# Designing a nanobody against the copper chaperone CopZ

The target was the copper chaperone CopZ from Streptomycetaceae: MPATTYAVSGMSCGHCKATLTKVIGALDGVSGVEVDLDTGRVTVTGAAEPDDAAIAEVVDEAGYELTGRV

The starting nanobody, numbered sequentially along its chain, was: QVQLQESGGGLVQAGGSLRLSCAASGQTDSIATMGWFRQAPGKEREFVALITIRRGRTYYADSVQGRFTISRDNAETTVYLQMNSLKPEDTAVYYCAASPTVAYLLRGVDAYWGQGTQVTVSS

In silico complex, binder last:
């Protein structure tokens, strides 16, 4: 399964993992979400190239900021 | 300040439907998410559903997925919860909540809360 890692700013607490997993995991084509709070990175696994704009939108609505691919 | 007013609660037989409404007023420009929580007697308050105001993205608790639908009024900051196929275990006080972000709403912190509306599902 293809995996893409993003840098996300604003992840300051343990609830961030649950929130990002829920909002990113709800996007079409996403089968897995892995959040690394120590590095501020989120890895998205899916069947195809992820939609960076959709990822950025749900991250922003969650209260965080997608700063780019890693 | 934001004020939330719920309506639509009541008594319904199992298998029935109810529609809850929540209207937001006041300084609503800081509100980007609205949703519903519920609390049954002797249980912790639990998340039910939320919707993002600008884009209309919806998220549900597993226990209500496929039975409840959250929606919004484009012209006003009002959200609705359509509850179908109701079960006795859905009996609870339902609270409307509003927050600047999905993260805050899901945590139930830094949110505005309504007074609650009772939903009772009889067998």
């Amino acid at each position: 399964m293809p995996a893409t890692t993003y840098a996300v700013s604003g992840m300051s607490c343990g609830h961030c993992k649950a929130t990002l997993t829920k909002v990113i995991g709800a996007l079409d084509g996403v089968s897995g979400v892995e959040v690394d709070l120590d590095t501020g990175r989120v890895t998205v696994t899916g069947a195809a190239e992820p939609d960076d704009a959709a990822i950025a939108e749900v991250v922003d609505e969650a209260g965080y900021e997608l700063t780019g691919r890693v | 300040q934001v004020q939330l007013q719920e309506s639509g609660g009541g008594l319904v037989q199992a298998g029935g439907s109810l529609r809850l409404s929540c209207a937001a007023s006041g300084q609503t420009d800081s509100i980007a998410t609205m949703g519903w929580f519920r609390q049954a007697p002797g249980k912790e308050r639990e998340f039910v559903a939320l919707i993002t105001i600008r884009r209309g993205r919806t998220y549900y608790a597993d226990s209500v997925q496929g039975r409840f639908t959250i929606s919004r009024d484009n012209a006003e900051t009002t959200v609705y919860l359509q509850m179908n196929s109701l079960k006795p275990e859905d009996t609870a006080v339902y609270y409307c909540a509003a927050s600047p972000t999905v993260a805050y709403l899901l945590r139930g912190v830094d949110a505005y809360w309504g007074q609650g509306t009772q939903v009772t599902v009889s067998s």

Every structure and outcome here was computed, and none was measured.

## Round 1

We began with T52->S, R57->H and V102->D in the binder, and predicted affinity fell sharply. All three original residues had met the target's E61: T52 through a hydrogen bond, V102 backbone to backbone, and R57 through a salt bridge, with another to the target's E57. The variant had no reliable pose. Trading away a positive charge while adding a negative one plausibly suited this acidic patch poorly.

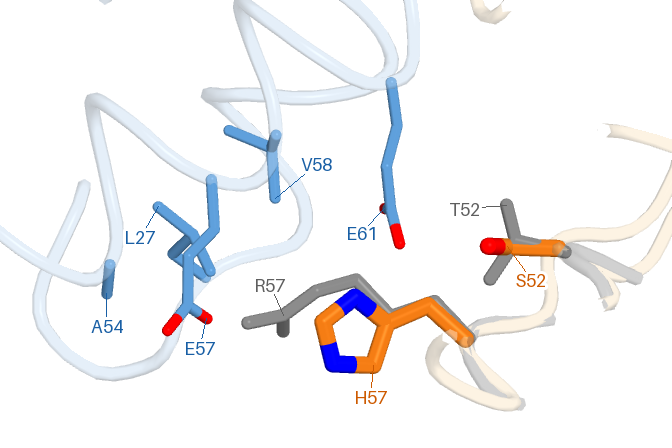
R57->H and T52->S laid onto the earlier pose near target E57, V58 and E61, with old side chains gray, new ones orange and target residues blue. These views use one predicted model apiece and draw its polar contacts as dashes; some don't hold up in repeat predictions, and the text doesn't count them.

## Round 2

After R55->D, V102->I and R107->H, predicted binding deteriorated. The binder's R55 had formed a salt bridge with the target's E57, and R107 had rested against the target's H15. The new contacts were uncertain, but an aspartate facing two glutamates would be expected to repel them.

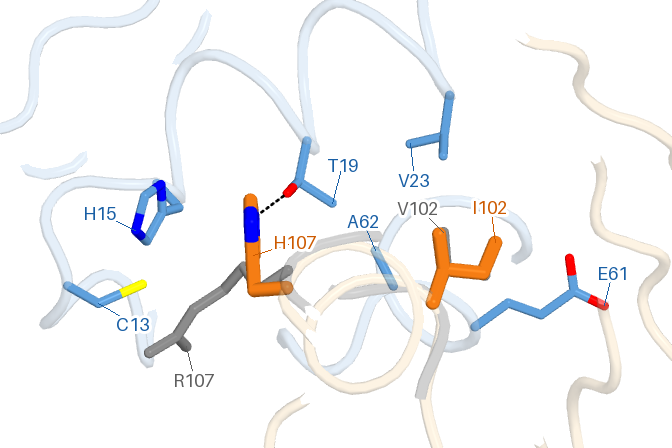
V102->I and R107->H with target H15, V23, E61 and A62.

## Round 3

Together, R55->N, R57->G, V102->I and L106->G were strongly affinity-reducing in the prediction. Both CDR2 arginines were gone, as was the leucine that had leaned on the target's T19 and K22. No convincing pose emerged, perhaps because so much charge and packing surface went at once.

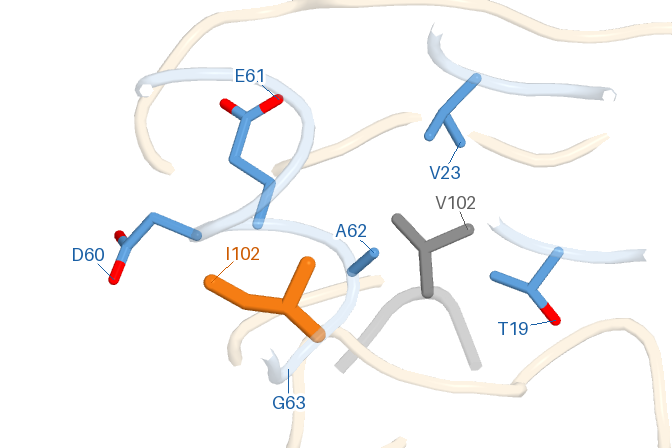
V102->I laid onto the earlier pose near target T19, V23, E61 and A62.

## Round 4

The variant with R55->V, T101->N and V102->I was predicted to outperform the start, and it became the working design. In CDR3, I102 kept valine's contacts with the target's E61 and A62 and also reached V23, a natural hydrophobic partner for its extra carbon. N101 lay against the target's A62 and G63, as threonine had.

V55 still touched the target's E57 and E61 without a salt bridge, and the binder's L106 lost its packing on T19 and K22. Those interactions were evidently dispensable here, though no single replacement could claim the gain.

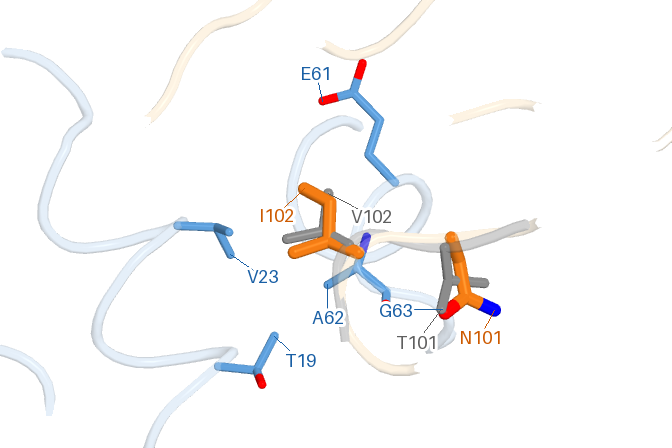
V102->I and T101->N with target V23, E61, A62 and G63.

## Round 5

The binding prediction for R57->Y with I102->M was a large loss. Tyrosine could not reproduce arginine's salt bridges to the target's E57 and E61, and flexible methionine may have fitted against V23 less snugly than isoleucine. Without a dependable pose, both explanations remained inferences.

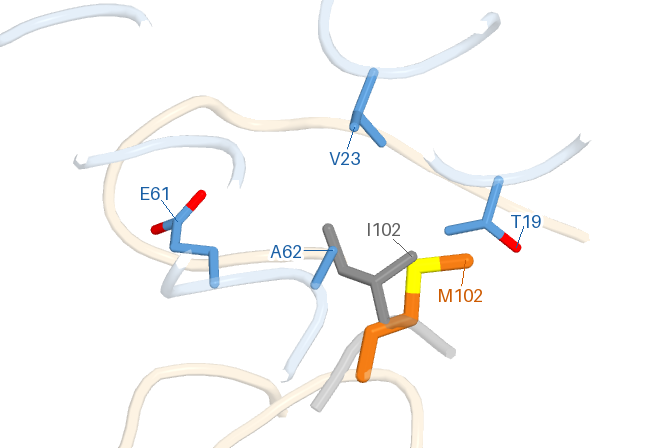
I102->M with target T19, V23, E61 and A62.

## Round 6

With T52->Q and A103->G, computed affinity went far down, and the binder found no clear placement. Glutamine may have been too long to copy threonine's hydrogen bond to the target's E61. Glycine removed the methyl group beside the target's Y64 and could have loosened the backbone that bonded to A62.

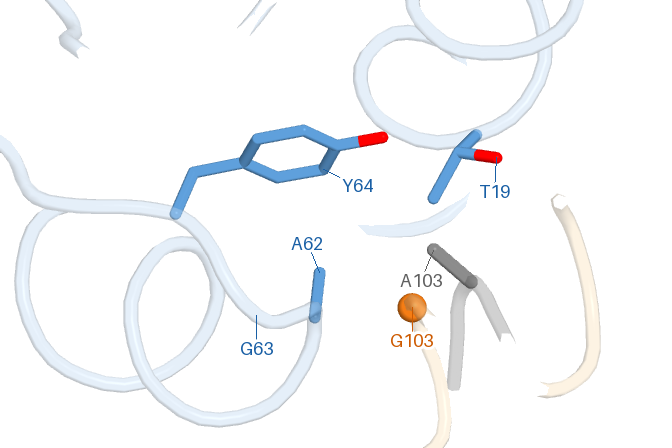
A103->G with target T19, A62 and Y64.

## Round 7

Modelled binding deteriorated badly after T52->Y and Y59->F. The first put a large ring where a small residue had bonded to the target's E61. The second took the hydroxyl off a ring lying across the target's K22, V23 and A26. Crowding at position 52 seemed plausible, but there was no trustworthy pose to confirm it.

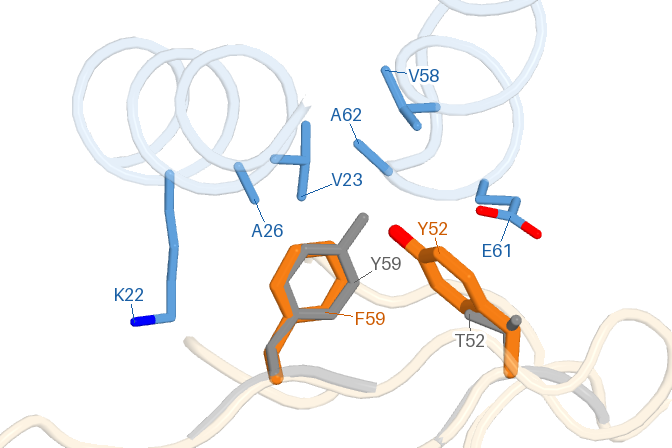
Y59->F and T52->Y laid onto the earlier pose near target K22, V23, A26 and E61.

## Round 8

The pair R57->K and N101->Y was predicted to reduce affinity greatly. Lysine kept the charge, but lacked the broad guanidinium group with which arginine had engaged two target glutamates. Tyrosine, meanwhile, brought considerable bulk to the spot beside the target's A62 and G63. Either might explain why the pose became uncertain.

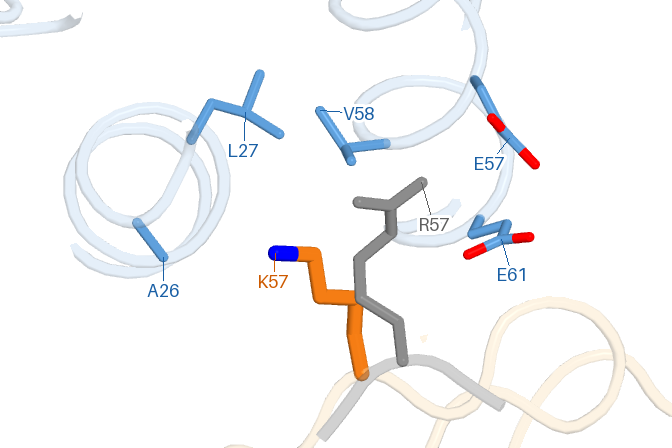
R57->K with target E57, V58 and E61.

## Round 9

With R57->S and L106->I, the binder was predicted to underperform the working design by a wide margin, and its placement was unresolved. L106 had only grazed the target's T19. The likelier cause was therefore serine, too short and uncharged to replace arginine's salt bridges and its packing on the target's V58.

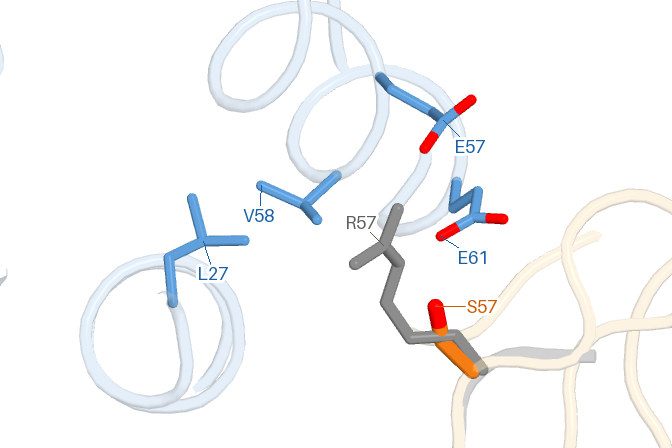
R57->S laid onto the earlier pose near target E57, V58 and E61.

## Round 10

For A103->T and Y104->S, the predicted result was a gain, and we carried both forward. T103 preserved alanine's backbone bond to the target's A62 and its packing on Y64, then added hydrogen bonds to Y64 and to the A62 backbone. A small side chain with a hydroxyl seemed well matched to these polar partners.

Position 104 made no lasting contact before or after, although an indirect contribution was possible. The binder's I102 shifted from the target's V23 to T19, and Y59 drew away from A26.

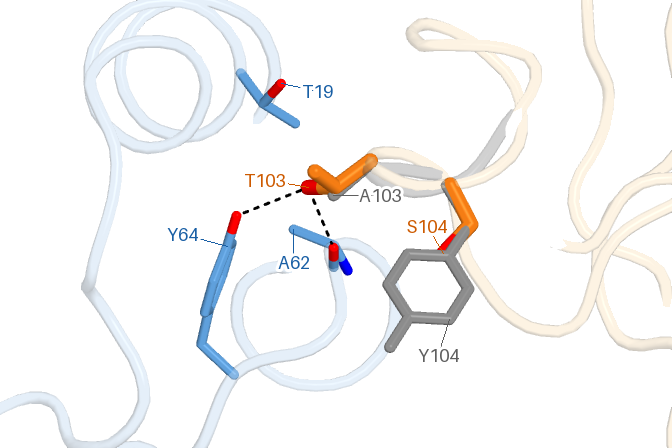
A103->T and Y104->S with target T19, A62 and Y64.

## Round 11

Next came V55->R and I102->K, and predicted affinity dropped steeply, with no credible pose. Arginine had already been accommodated at position 55 in the starting design, so suspicion fell on lysine. It put a charge where isoleucine had packed among the target's T19, E61 and A62, and having a glutamate nearby was apparently not enough.

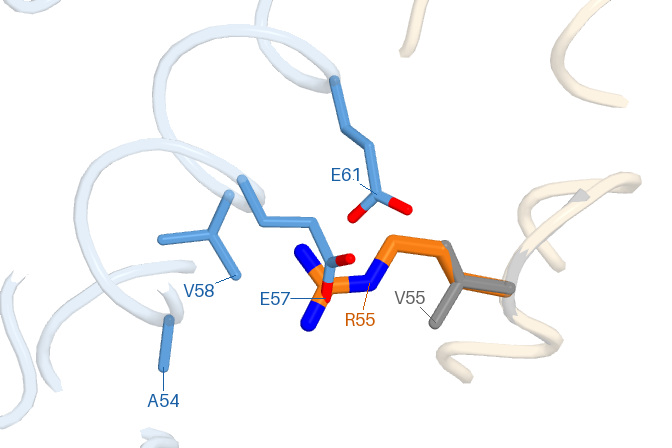
V55->R laid onto the earlier pose near target E57 and E61.

## Round 12

After S30->G, R107->A and V109->E, predicted binding remained comparable, and the working design stayed as it was. Alanine touched the target's H15 as arginine had, suggesting that this contact needed no long side chain. E109 merely brushed H15, and position 30 stayed out of contact. Elsewhere, packing gains by the binder's Y59, I102 and T103 came with losses at Y59 and I102.

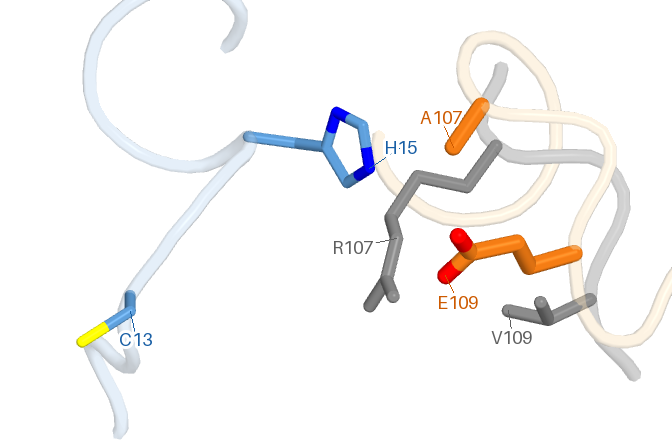
R107->A and V109->E with target C13 and H15.

## Round 13

The combination of R57->Q, N101->V and I102->M came out as heavily affinity-reducing in the prediction. Glutamine could offer hydrogen bonds to the target's glutamates, but no countercharge. The other two replacements altered residues lying against the target's A62. With no settled pose, their effects could not be separated, though losing R57 had again accompanied a large decline.

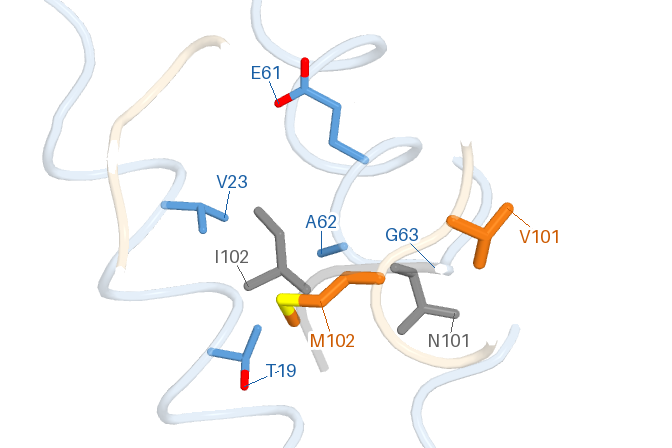
I102->M and N101->V with target T19, E61, A62 and G63.

## Round 14

The Y59->N and L106->V variant fell far short of the working design in modelled binding, and could not be placed reliably. The binder's Y59 had covered the target's K22 and V23, whereas L106 had hardly made contact. A small polar asparagine probably could not replace the ring's broad surface against that helix.

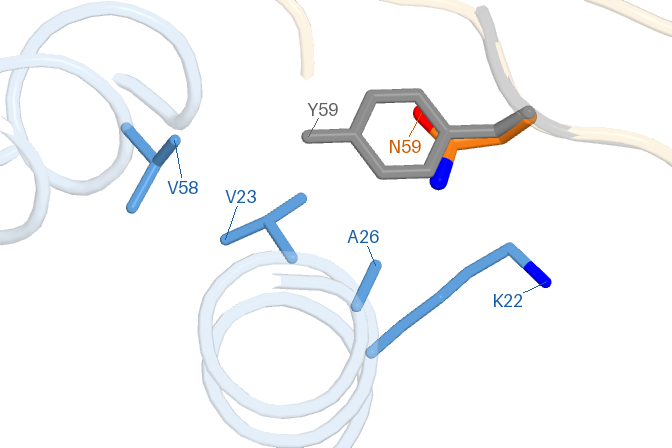
Y59->N laid onto the earlier pose near target K22, V23 and A26.

## Round 15

The prediction for R107->A, G108->Q, V109->Y and A111->S was a gain in binding, and all four entered the working design. A107 kept the contact with the target's H15, while the other three positions had no persistent contact in either form. The binder's I102 regained the target's V23 and let go of A62. These contacts did not really explain the improvement; a change in how CDR3 was held was one possibility.

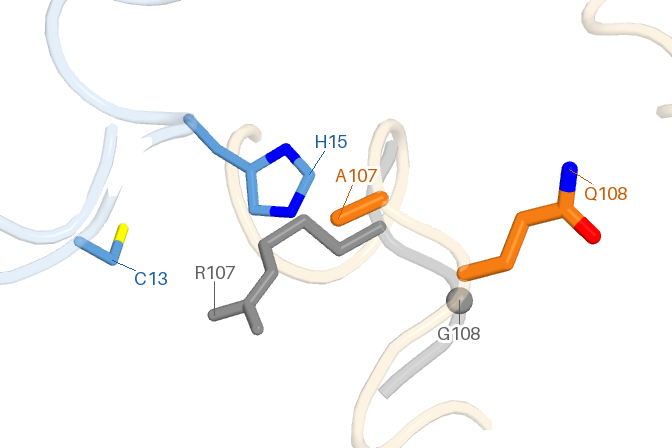
R107->A and G108->Q with target C13 and H15.

## Round 16

With D29->S, I53->L and Y109->E, computed affinity was essentially flat, so we left the working design alone. Binder positions 29 and 53 made no steady contact, and E109 only skimmed the target's H15. The neutral result fitted their peripheral roles.

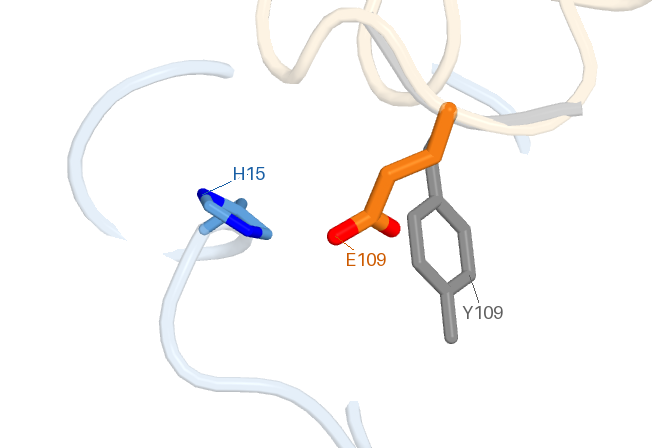
Y109->E with target H15.

## Round 17

Predicted binding deteriorated after N101->T, T103->A, A107->R and Q108->G, all returns to starting residues. A103 kept the backbone bond to the target's A62, but lost threonine's two additional hydrogen bonds and its packing on T19. T101 touched the target's G63 but no longer A62, and R107 still met H15.

The binder's Y60 recovered a backbone hydrogen bond to the target's K22, and I102 exchanged T19 for A62, without making up the difference. This supported a role for T103, though it did not isolate one.

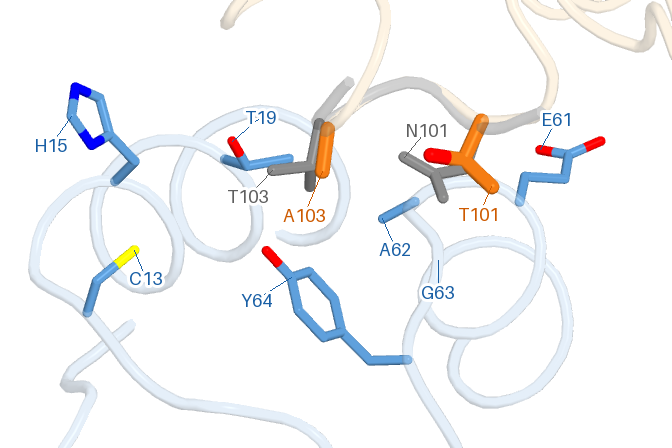
T103->A and N101->T with target T19, A62, G63 and Y64.

## Round 18

With N101->G, I102->Y and T103->V, the binder was predicted to underperform the working design severely, and no firm pose was found. Valine had threonine's shape but no hydroxyl to offer the target's A62 and Y64. Tyrosine may have overfilled the space by the target's T19 and V23, while glycine may have slackened the loop.

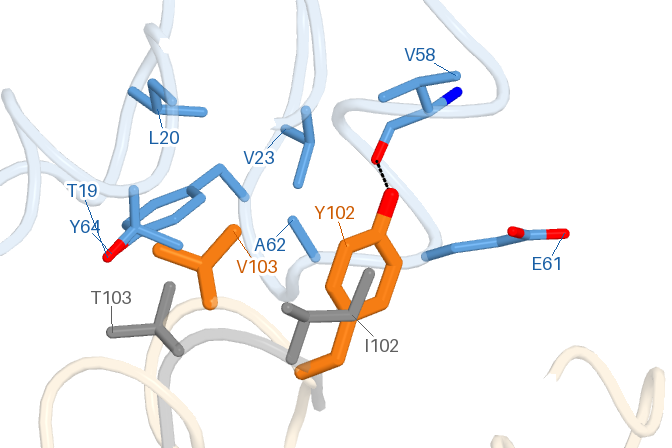
T103->V and I102->Y with target T19, V23, A62 and Y64.

## What the predictions favored for CopZ

The best design came from round 15 and combined the replacements of rounds 4, 10 and 15. It was predicted to bind far better than the start, with moderate confidence in the modelled interface.

Its sequence was: QVQLQESGGGLVQAGGSLRLSCAASGQTDSIATMGWFRQAPGKEREFVALITIRVGRTYYADSVQGRFTISRDNAETTVYLQMNSLKPEDTAVYYCAASPNITSLLAQYDSYWGQGTQVTVSS

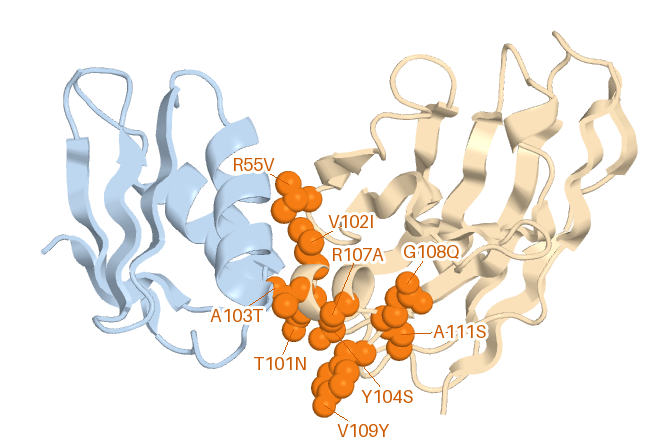
The final complex, with the target pale blue, the binder pale orange and side chains that differ from the start as orange spheres.

In CDR2, the predictions favored arginine at 57, bridging the target's E57 and E61, a compact threonine at 52 bonding to E61, and tyrosine at 59 across K22 and V23. Every variant that replaced one of these fared far worse, although each carried other replacements too.

In CDR3, they favored asparagine at 101 beside the target's A62 and G63, a branched hydrophobic isoleucine at 102 against T19 and V23, and threonine at 103 bonding to A62 and Y64. The backbones of 102 and 103 also paired with the target's E61 and A62. Binder positions 55 and 107 needed no positive charge, since valine and alanine served there.

The predictions argued against acidic residues facing the target's glutamates, bulky rings at 52 or 101, charged or oversized residues at 102, and giving up the hydroxyl at 103. Above all, they favored keeping R57 against the acidic helix, with small, closely fitting CDR3 side chains around that helix's end.